The target is a STAS/SEC14 domain-containing protein from a Bacteroidales bacterium.

Target sequence: METIFENDVAKLTYEEELKVLTITWTNKKMTFEEYQMPFKLALEFMTKKPVINYISDIRNQGIVSPDYRKWLQETALPEAAKAGLKRVVGVASVNVFKQYYINNVFQSAKKFGIPFKMFNNIEDAKKWFREFEK

Starting binder sequence: SKEEVRRNKKEITRLQFDNLELTEELDEDETTALSDKARAVLKDPSLSLAEKVRRLRKLRDDARVVVAAKRRERGLPPPN

Modelled complex:
Amino acid sequence: METIFENDVAKLTYEEELKVLTITWTNKKMTFEEYQMPFKLALEFMTKKPVINYISDIRNQGIVSPDYRKWLQETALPEAAKAGLKRVVGVASVNVFKQYYINNVFQSAKKFGIPFKMFNNIEDAKKWFREFEK
Amino acid sequence: SKEEVRRNKKEITRLQFDNLELTEELDEDETTALSDKARAVLKDPSLSLAEKVRRLRKLRDDARVVVAAKRRERGLPPPN
């Protein structure tokens, strides 16, 4: 596991075995630039290493502004799709409101042919990614 | 009507996000209880969309009372 970036808002890690980038969000309120930074670094990293799987770990994250979510949906996600992203996972608590929220954020991935699935832990997310290795 | 259905669906979404914000100030047991009640409402096929709205709103209002009490203990204004 390689840590690409970490601050008080987010941690971006890469695992080569599954070609997965993970952003782990904290509970800190963030600016738009702070929200964008791990995604921009992830996109830059995708030019250097094979990445086909993404995990958004929002177990600690609060709601961000609609403008932040819109930028993700309209800019970052399409760019990741062009760069070869194949699957997106949201890791959220069993809290029905959090699950509804992350589903709302990532349903747009479907229009790029990228399935989205929710889990409440990292290991089940990785198990799902392994199903595509055969 | 189609307009009424669209309005109720938008309201359900708004109430879901309102409740999510409130859970950020609730402890784990309180959050689980609220989530379980909301899930039961959302999955109940016997409830109309309008009835789901009313029940989710009541859950939100009840959670706001709990959050207001917690904020009062900290000297903070109640939630809007």
């Amino acid at each position: 596991m390689e840590t690409i970036f970490e601050n008080d808002v987010a941690k971006l890690t890469y695992e080569e075995e599954l070609k997965v980038l993970t952003i782990t969000w904290t509970n800190k309120k963030m600016t738009f630039e702070e929200y964008q930074m791990p995604f921009k670094l992830a996109l830059e990293f995708m030019t250097k290493k094979p990445v086909i799987n993404y995990i958004s770990d929002i177990r600690n994250q609060g709601i961000v502004s609609p403008d932040y979510r819109k930028w993700l949906q309209e800019t970052a996600l399409p760019e990741a799709a062009k760069a070869g992203l194949k699957r997106v996972v949201g890791v959220a608590s069993v809290n029905v409101f959090k699950q509804y929220y992350i589903n709302n954020v990532f349903q747009s991935a479907k229009k790029f042919g990228i399935p989205f699935k929710m889990f409440n832990n990292i290991e089940d997310a990785k198990k799902w990614f392994r199903e595509f290795e055969k | 009507s189609k307009e009424e259905v669209r309005r109720n669906k938008k309201e359900i979404t708004r109430l879901q996000f309102d409740n999510l914000e409130l859970t950020e100030e609730l402890d784990e047991d309180e959050t689980t209880a609220l989530s379980d009640k909301a899930r039961a409402v959302l999955k109940d096929p016997s409830l109309s969309l309008a009835e789901k709205v009313r029940r989710l709103r009541k859950l939100r209002d009840d959670a706001r009372v709990v959050v207001a009490a917690k904020r009062r203990e900290r000297g903070l204004p109640p939630p809007n």

None of these binders has been made or tested; all structures and binding effects are predictions.

## Trial 1: Ser35Leu

Ser35Leu, in the binder's second helix, brings a large predicted loss in affinity against the starting design. Ser35 hydrogen-bonds to the backbone of target Val96. Leucine is bulkier and has no hydroxyl, which may be why the variant cannot be placed reliably on the target.

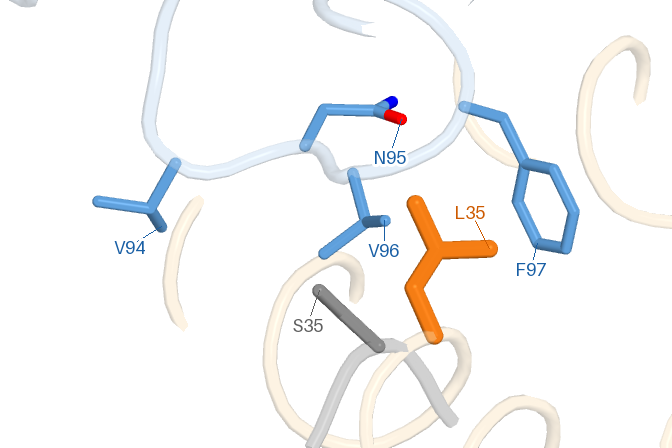
Ser35Leu beside target residues Val94 to Phe97, with the old side chain gray, the new one orange and the target's residues blue. These views use one predicted model apiece and draw its polar contacts as dashes; some don't hold up in repeat predictions, and the text doesn't count them.

## Trial 2: Asn19Thr and Ala38Gly

When Asn19Thr and Ala38Gly are applied, binding should strengthen. In the first helix, Thr19 rests against target Phe97, as the asparagine did. In the second, Ala38 also lay against Phe97, whereas glycine only grazes it and Val96. Binder Thr23 loses its Phe97 contact too. These contacts do not explain the gain, and neither substitution can be credited alone. Both are carried forward.

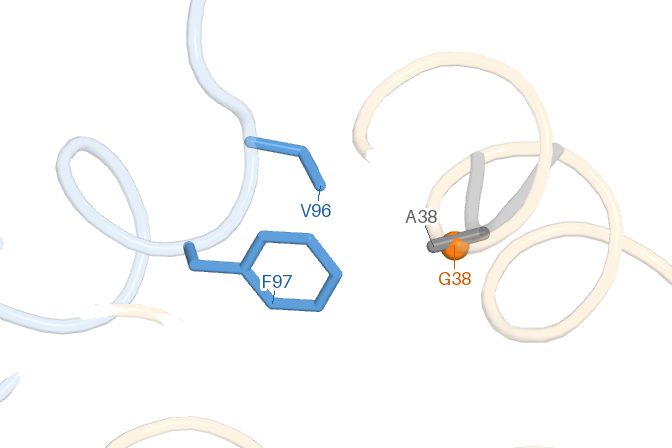
Ala38Gly beside target Val96 and Phe97.

## Trial 3: Leu42Tyr

Against the best design so far, Leu42Tyr likely ties on binding. Leu42, in the second helix, only brushes target Val96, while the longer tyrosine reaches target Tyr100. The new aromatic contact appears to add little, and leucine stays.

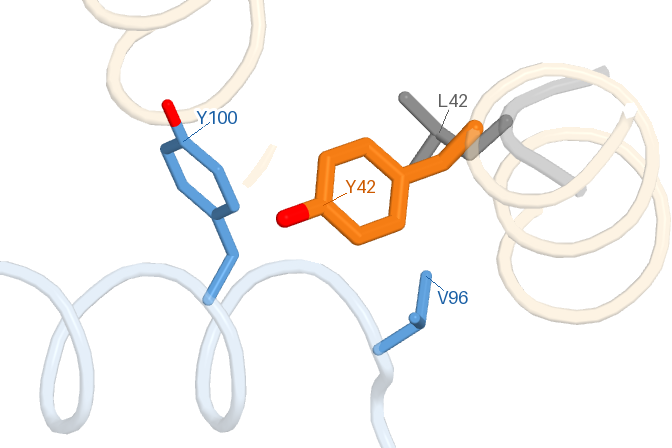
Leu42Tyr with target Val96 and Tyr100.

## Trial 4: Leu20Gln and Thr23Asp

Predicted binding strength with Leu20Gln and Thr23Asp is far lower than for the best design so far, and no dependable pose emerges. Binder Leu20 sits among target Ile63, Phe97, Lys98 and Tyr101, a largely nonpolar setting that probably suits an amide poorly. Aspartate adds a charge where Thr23 hydrogen-bonds to target Asn95. Either change could be responsible, and both are dropped.

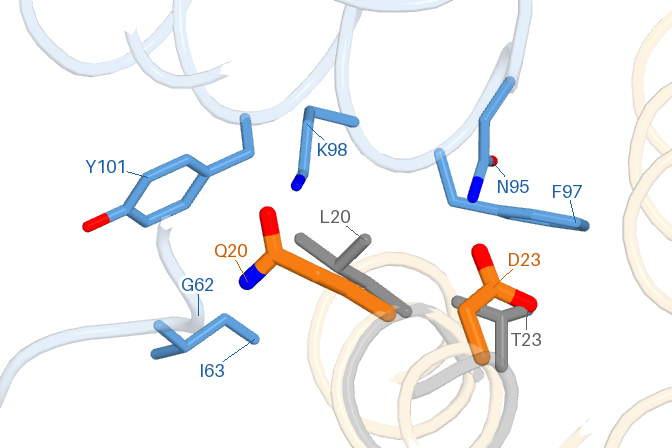
Leu20Gln and Thr23Asp laid onto the earlier pose, near target Ile63, Asn95, Phe97, Lys98 and Tyr101.

## Trial 5: Thr23Gln

Thr23Gln on its own gives a large computed loss in affinity, leaving the binder's position uncertain. Glutamine can form hydrogen bonds, but it is longer and more flexible than threonine. The bond to target Asn95 may depend on a short side chain, so Thr23 stays.

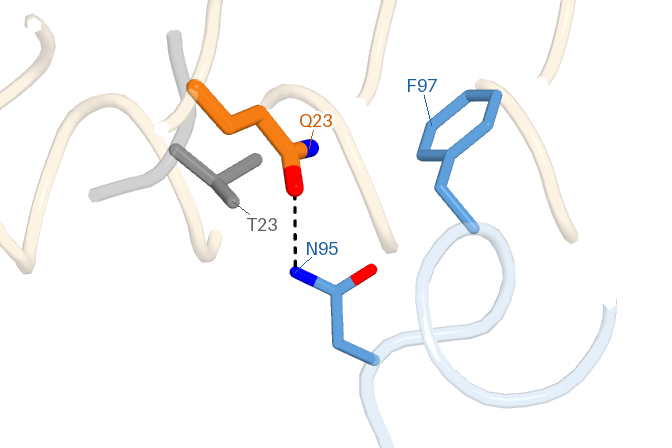
Thr23Gln beside target Asn95 and Phe97.

## Trial 6: Leu20Phe and Thr23Tyr

With Leu20Phe and Thr23Tyr, binding should weaken sharply. No credible complex is predicted, and neither is kept. Two rings may be too bulky where leucine fits among the target's side chains and threonine meets its Asn95. Since changing Thr23 can be harmful alone, the effect of Phe20 remains unclear.

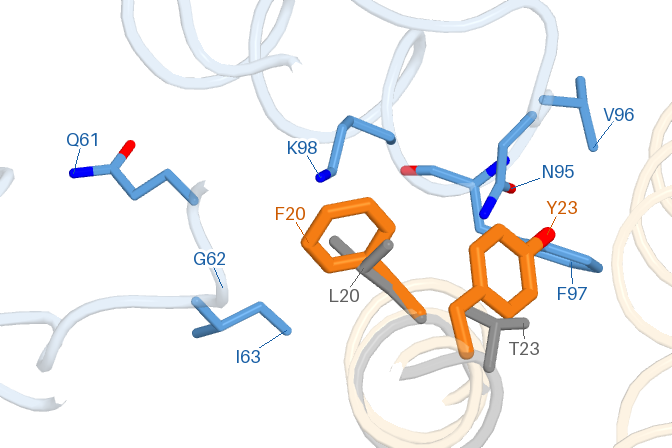
Leu20Phe and Thr23Tyr laid onto the earlier pose, near target Ile63, Asn95, Phe97 and Lys98.

## Trial 7: Arg39Ile

Arg39Ile likely loses to the best design so far by a wide margin, with no trustworthy binding pose. Arg39, in the second helix, lies along target Val96 and hydrogen-bonds to the backbone of Val94. Isoleucine is nonpolar enough for Val96 but probably lacks the reach, and it has no polar tip. Arginine stays.

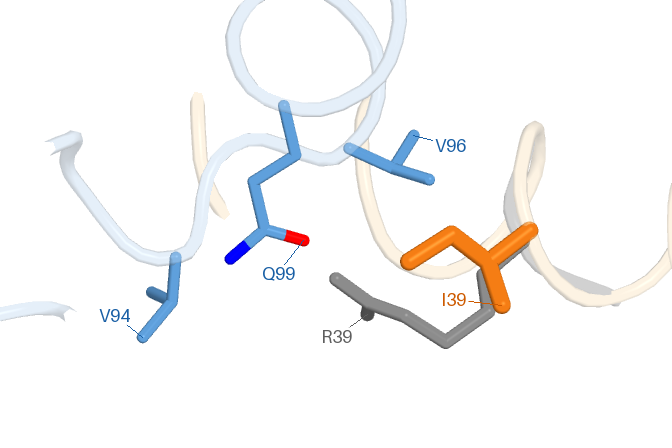
Arg39Ile laid onto the earlier pose, near target Val94, Val96 and Gln99.

## Trial 8: Phe17Tyr and Thr19Lys

Modelled binding with Phe17Tyr and Thr19Lys is far weaker than for the best design so far, and the pose becomes unreliable. Phe17, in the first helix, contacts target Ile63, Arg69, Tyr100, Tyr101 and Asn104. Tyrosine adds a hydroxyl to this close-fitting site, while lysine brings a long, charged side chain next to target Phe97. Either could disturb the fit, and both are dropped.

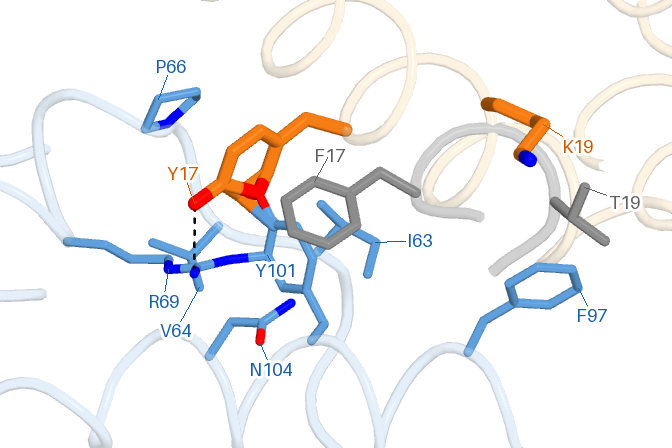
Phe17Tyr and Thr19Lys with target Ile63, Arg69, Phe97, Tyr101 and Asn104.

## Trial 9: Leu34Tyr and Arg39Ile

Leu34Tyr with Arg39Ile gives a large predicted loss in affinity and no convincing pose, so neither is kept. Binder Leu34 lies against target Phe97, where tyrosine would need more room. However, Arg39Ile alone already has this effect, so the trial says little about position 34.

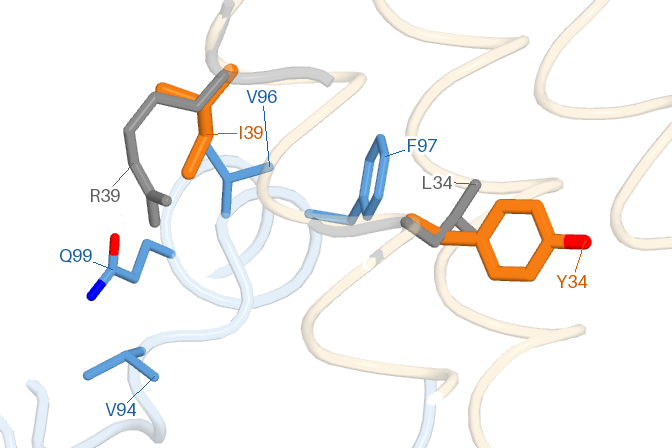
Arg39Ile and Leu34Tyr laid onto the earlier pose, near target Val94, Val96, Phe97 and Gln99.

## Trial 10: Thr13Phe and Glu24Tyr

When Thr13Phe and Glu24Tyr are applied to the first helix, binding should weaken greatly. Thr13 both touches and hydrogen-bonds to target Tyr100, and Glu24 bonds to the backbone of target Ile63. Large rings in place of these polar groups plausibly disrupt both bonds. The binder's placement becomes uncertain, and the pair is dropped.

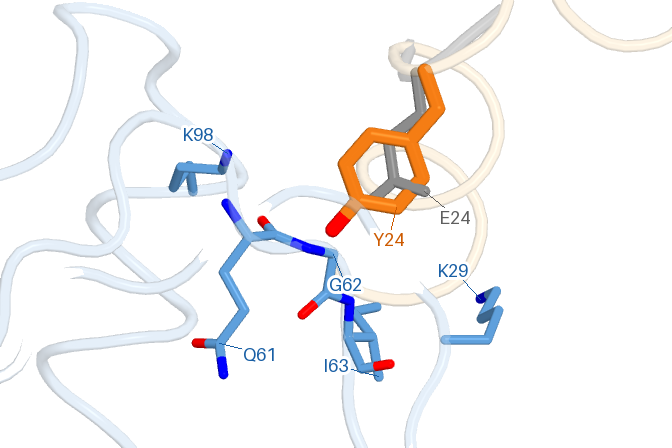
Glu24Tyr laid onto the earlier pose, near target Gln61, Gly62, Ile63 and Lys98.

## Trial 11: Phe17Thr

Against the best design so far, Phe17Thr likely loses heavily on binding, and no pose can be trusted. A small polar side chain probably cannot span the space that the ring fills between target Ile63, Arg69, Tyr100, Tyr101 and Asn104. Phe17 stays.

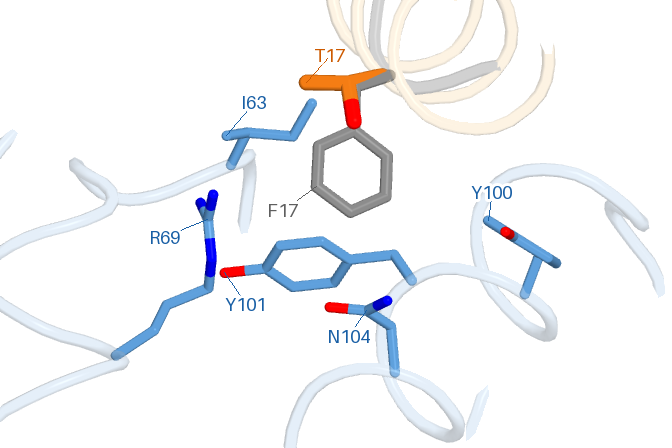
Phe17Thr laid onto the earlier pose, among target Ile63, Arg69, Tyr100, Tyr101 and Asn104.

## Trial 12: Phe17Met and Leu34Phe

Expected binding strength with Phe17Met and Leu34Phe falls far below the best design so far, again without a reliable pose. Methionine is nonpolar but offers no flat ring to the target's tyrosines, and phenylalanine at position 34 may crowd target Phe97. Their effects cannot be separated, and neither is kept.

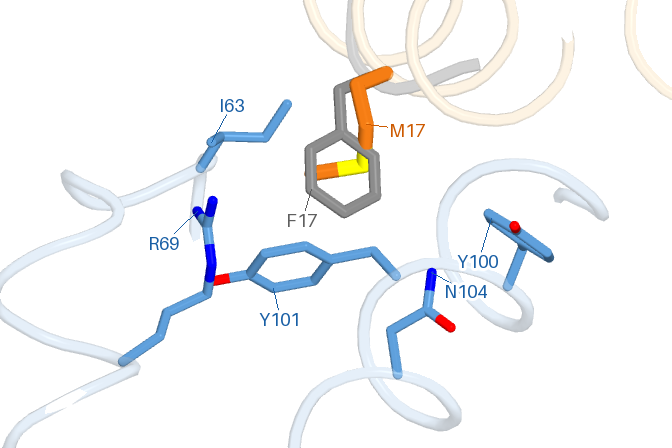
Phe17Met among target Ile63, Arg69, Tyr100, Tyr101 and Asn104.

## Trial 13: Gln16Leu and Thr31Val

Gln16Leu with Thr31Val gives a predicted gain in affinity. Leu16, in the first helix, keeps glutamine's contacts with target Phe97 and Tyr100, and Val31, in the second, keeps threonine's contact with target Asn95. Binder Thr23 and Leu59 also come to touch Phe97. Both substitutions remove polar groups from contacting side chains, which may make them easier to bury. The pair shares the credit and is carried forward.

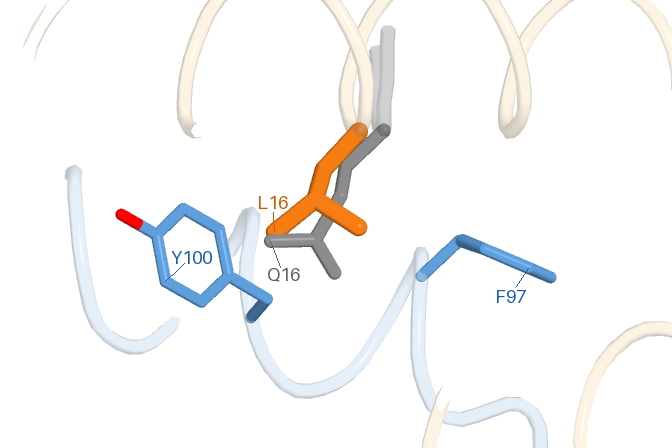
Gln16Leu beside target Phe97 and Tyr100.

## Trial 14: Leu16Met

With Leu16Met, binding should strengthen. Methionine keeps the contacts with target Phe97 and Tyr100 and adds Val96, although binder Leu59 no longer touches Phe97. Its longer, unbranched side chain probably follows this hydrophobic surface more closely. Met16 is carried forward.

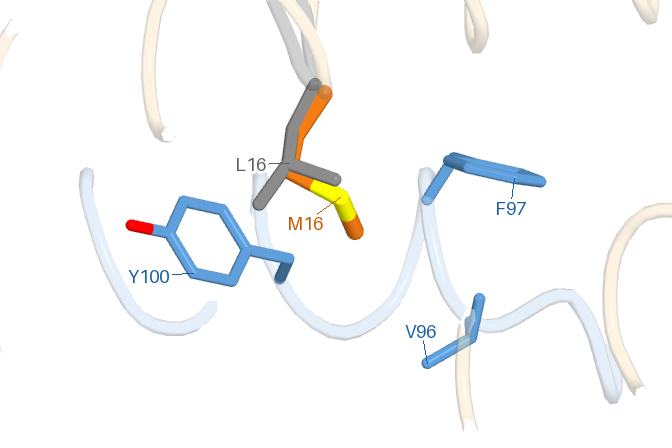
Leu16Met with target Val96, Phe97 and Tyr100.

## Trial 15: Glu3Ala and Leu42Tyr

Glu3Ala with Leu42Tyr likely ties with the best design so far. Binder position 3 makes no lasting contact with the target as either residue. Tyr42 again settles against target Tyr100, where leucine only skims it and Val96, and again brings no evident benefit. Neither is kept.

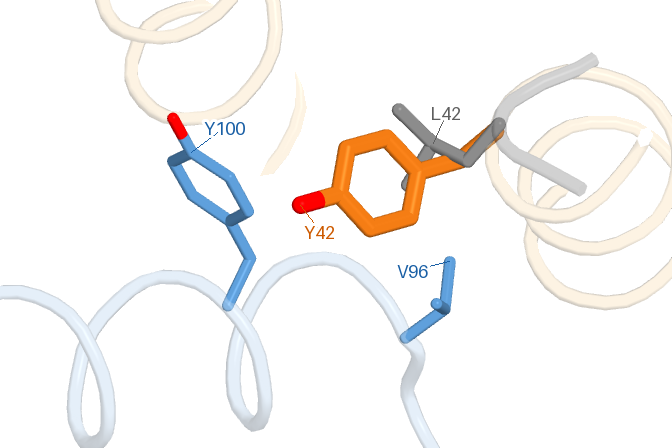
Leu42Tyr beside target Val96 and Tyr100.

## Trial 16: Phe17Tyr and Glu21Met

Predicted binding strength with Phe17Tyr and Glu21Met is lower than for the best design so far. Tyr17 keeps target Tyr100 and Tyr101 and hydrogen-bonds to Asn104, but loses Ile63 and Arg69. Met21 touches target Ile63, as glutamate did. Elsewhere, binder Ser35 gains contact with Val96, and binder Arg39 regains a backbone bond to Val94 that had lapsed. The poorer fit at position 17 may outweigh these additions, though Met21 could contribute. Both are dropped.

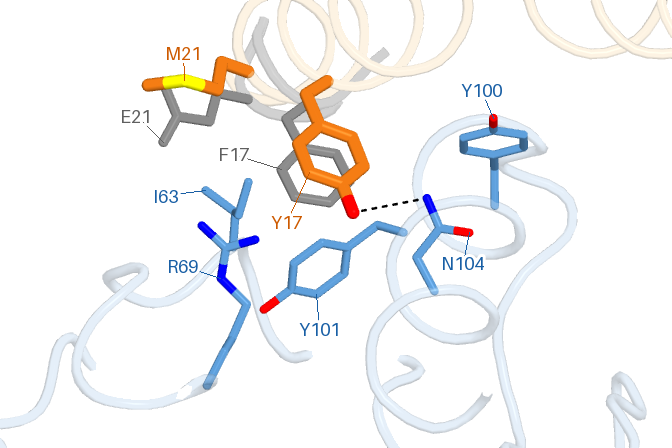
Phe17Tyr and Glu21Met with target Ile63, Arg69, Tyr100, Tyr101 and Asn104.

## The final design

The best design overall comes from trial 14 and carries Gln16Met, Asn19Thr, Thr31Val and Ala38Gly. It has a confidently modelled interface and is predicted to bind far better than the starting design.

Final sequence: SKEEVRRNKKEITRLMFDTLELTEELDEDEVTALSDKGRAVLKDPSLSLAEKVRRLRKLRDDARVVVAAKRRERGLPPPN

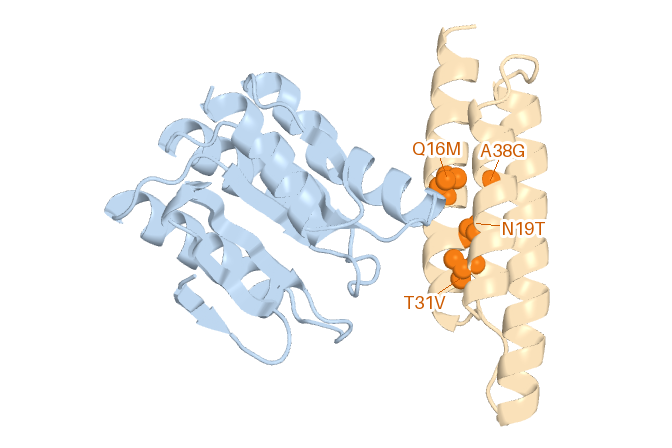
The final complex, with the target pale blue, the binder pale orange and side chains that differ from the start as orange spheres.

## What the target wants

The predictions favor nonpolar contact with the target's helical Val96, Phe97, Tyr100 and Tyr101 and its loop residue Ile63. On the binder, that means phenylalanine at 17, flexible methionine at 16, and retaining leucine at 20 and 34, although those two were only changed in pairs. Thr19, Val31 and Gly38 are favored as parts of paired substitutions.

Short hydroxyl side chains supply the hydrogen bonds: binder Thr13 to target Tyr100, Thr23 to Asn95, and Ser35 to the Val96 backbone. Position 39 favors long arginine over isoleucine beside Val96, even though its Val94 bond is absent from the final design.

The predictions argue against enlarging Thr23 or Ser35 and against replacing Phe17 or Arg39. Added aromatic rings bring no predicted gain in any variant tried, even when they make a new contact, as at position 42.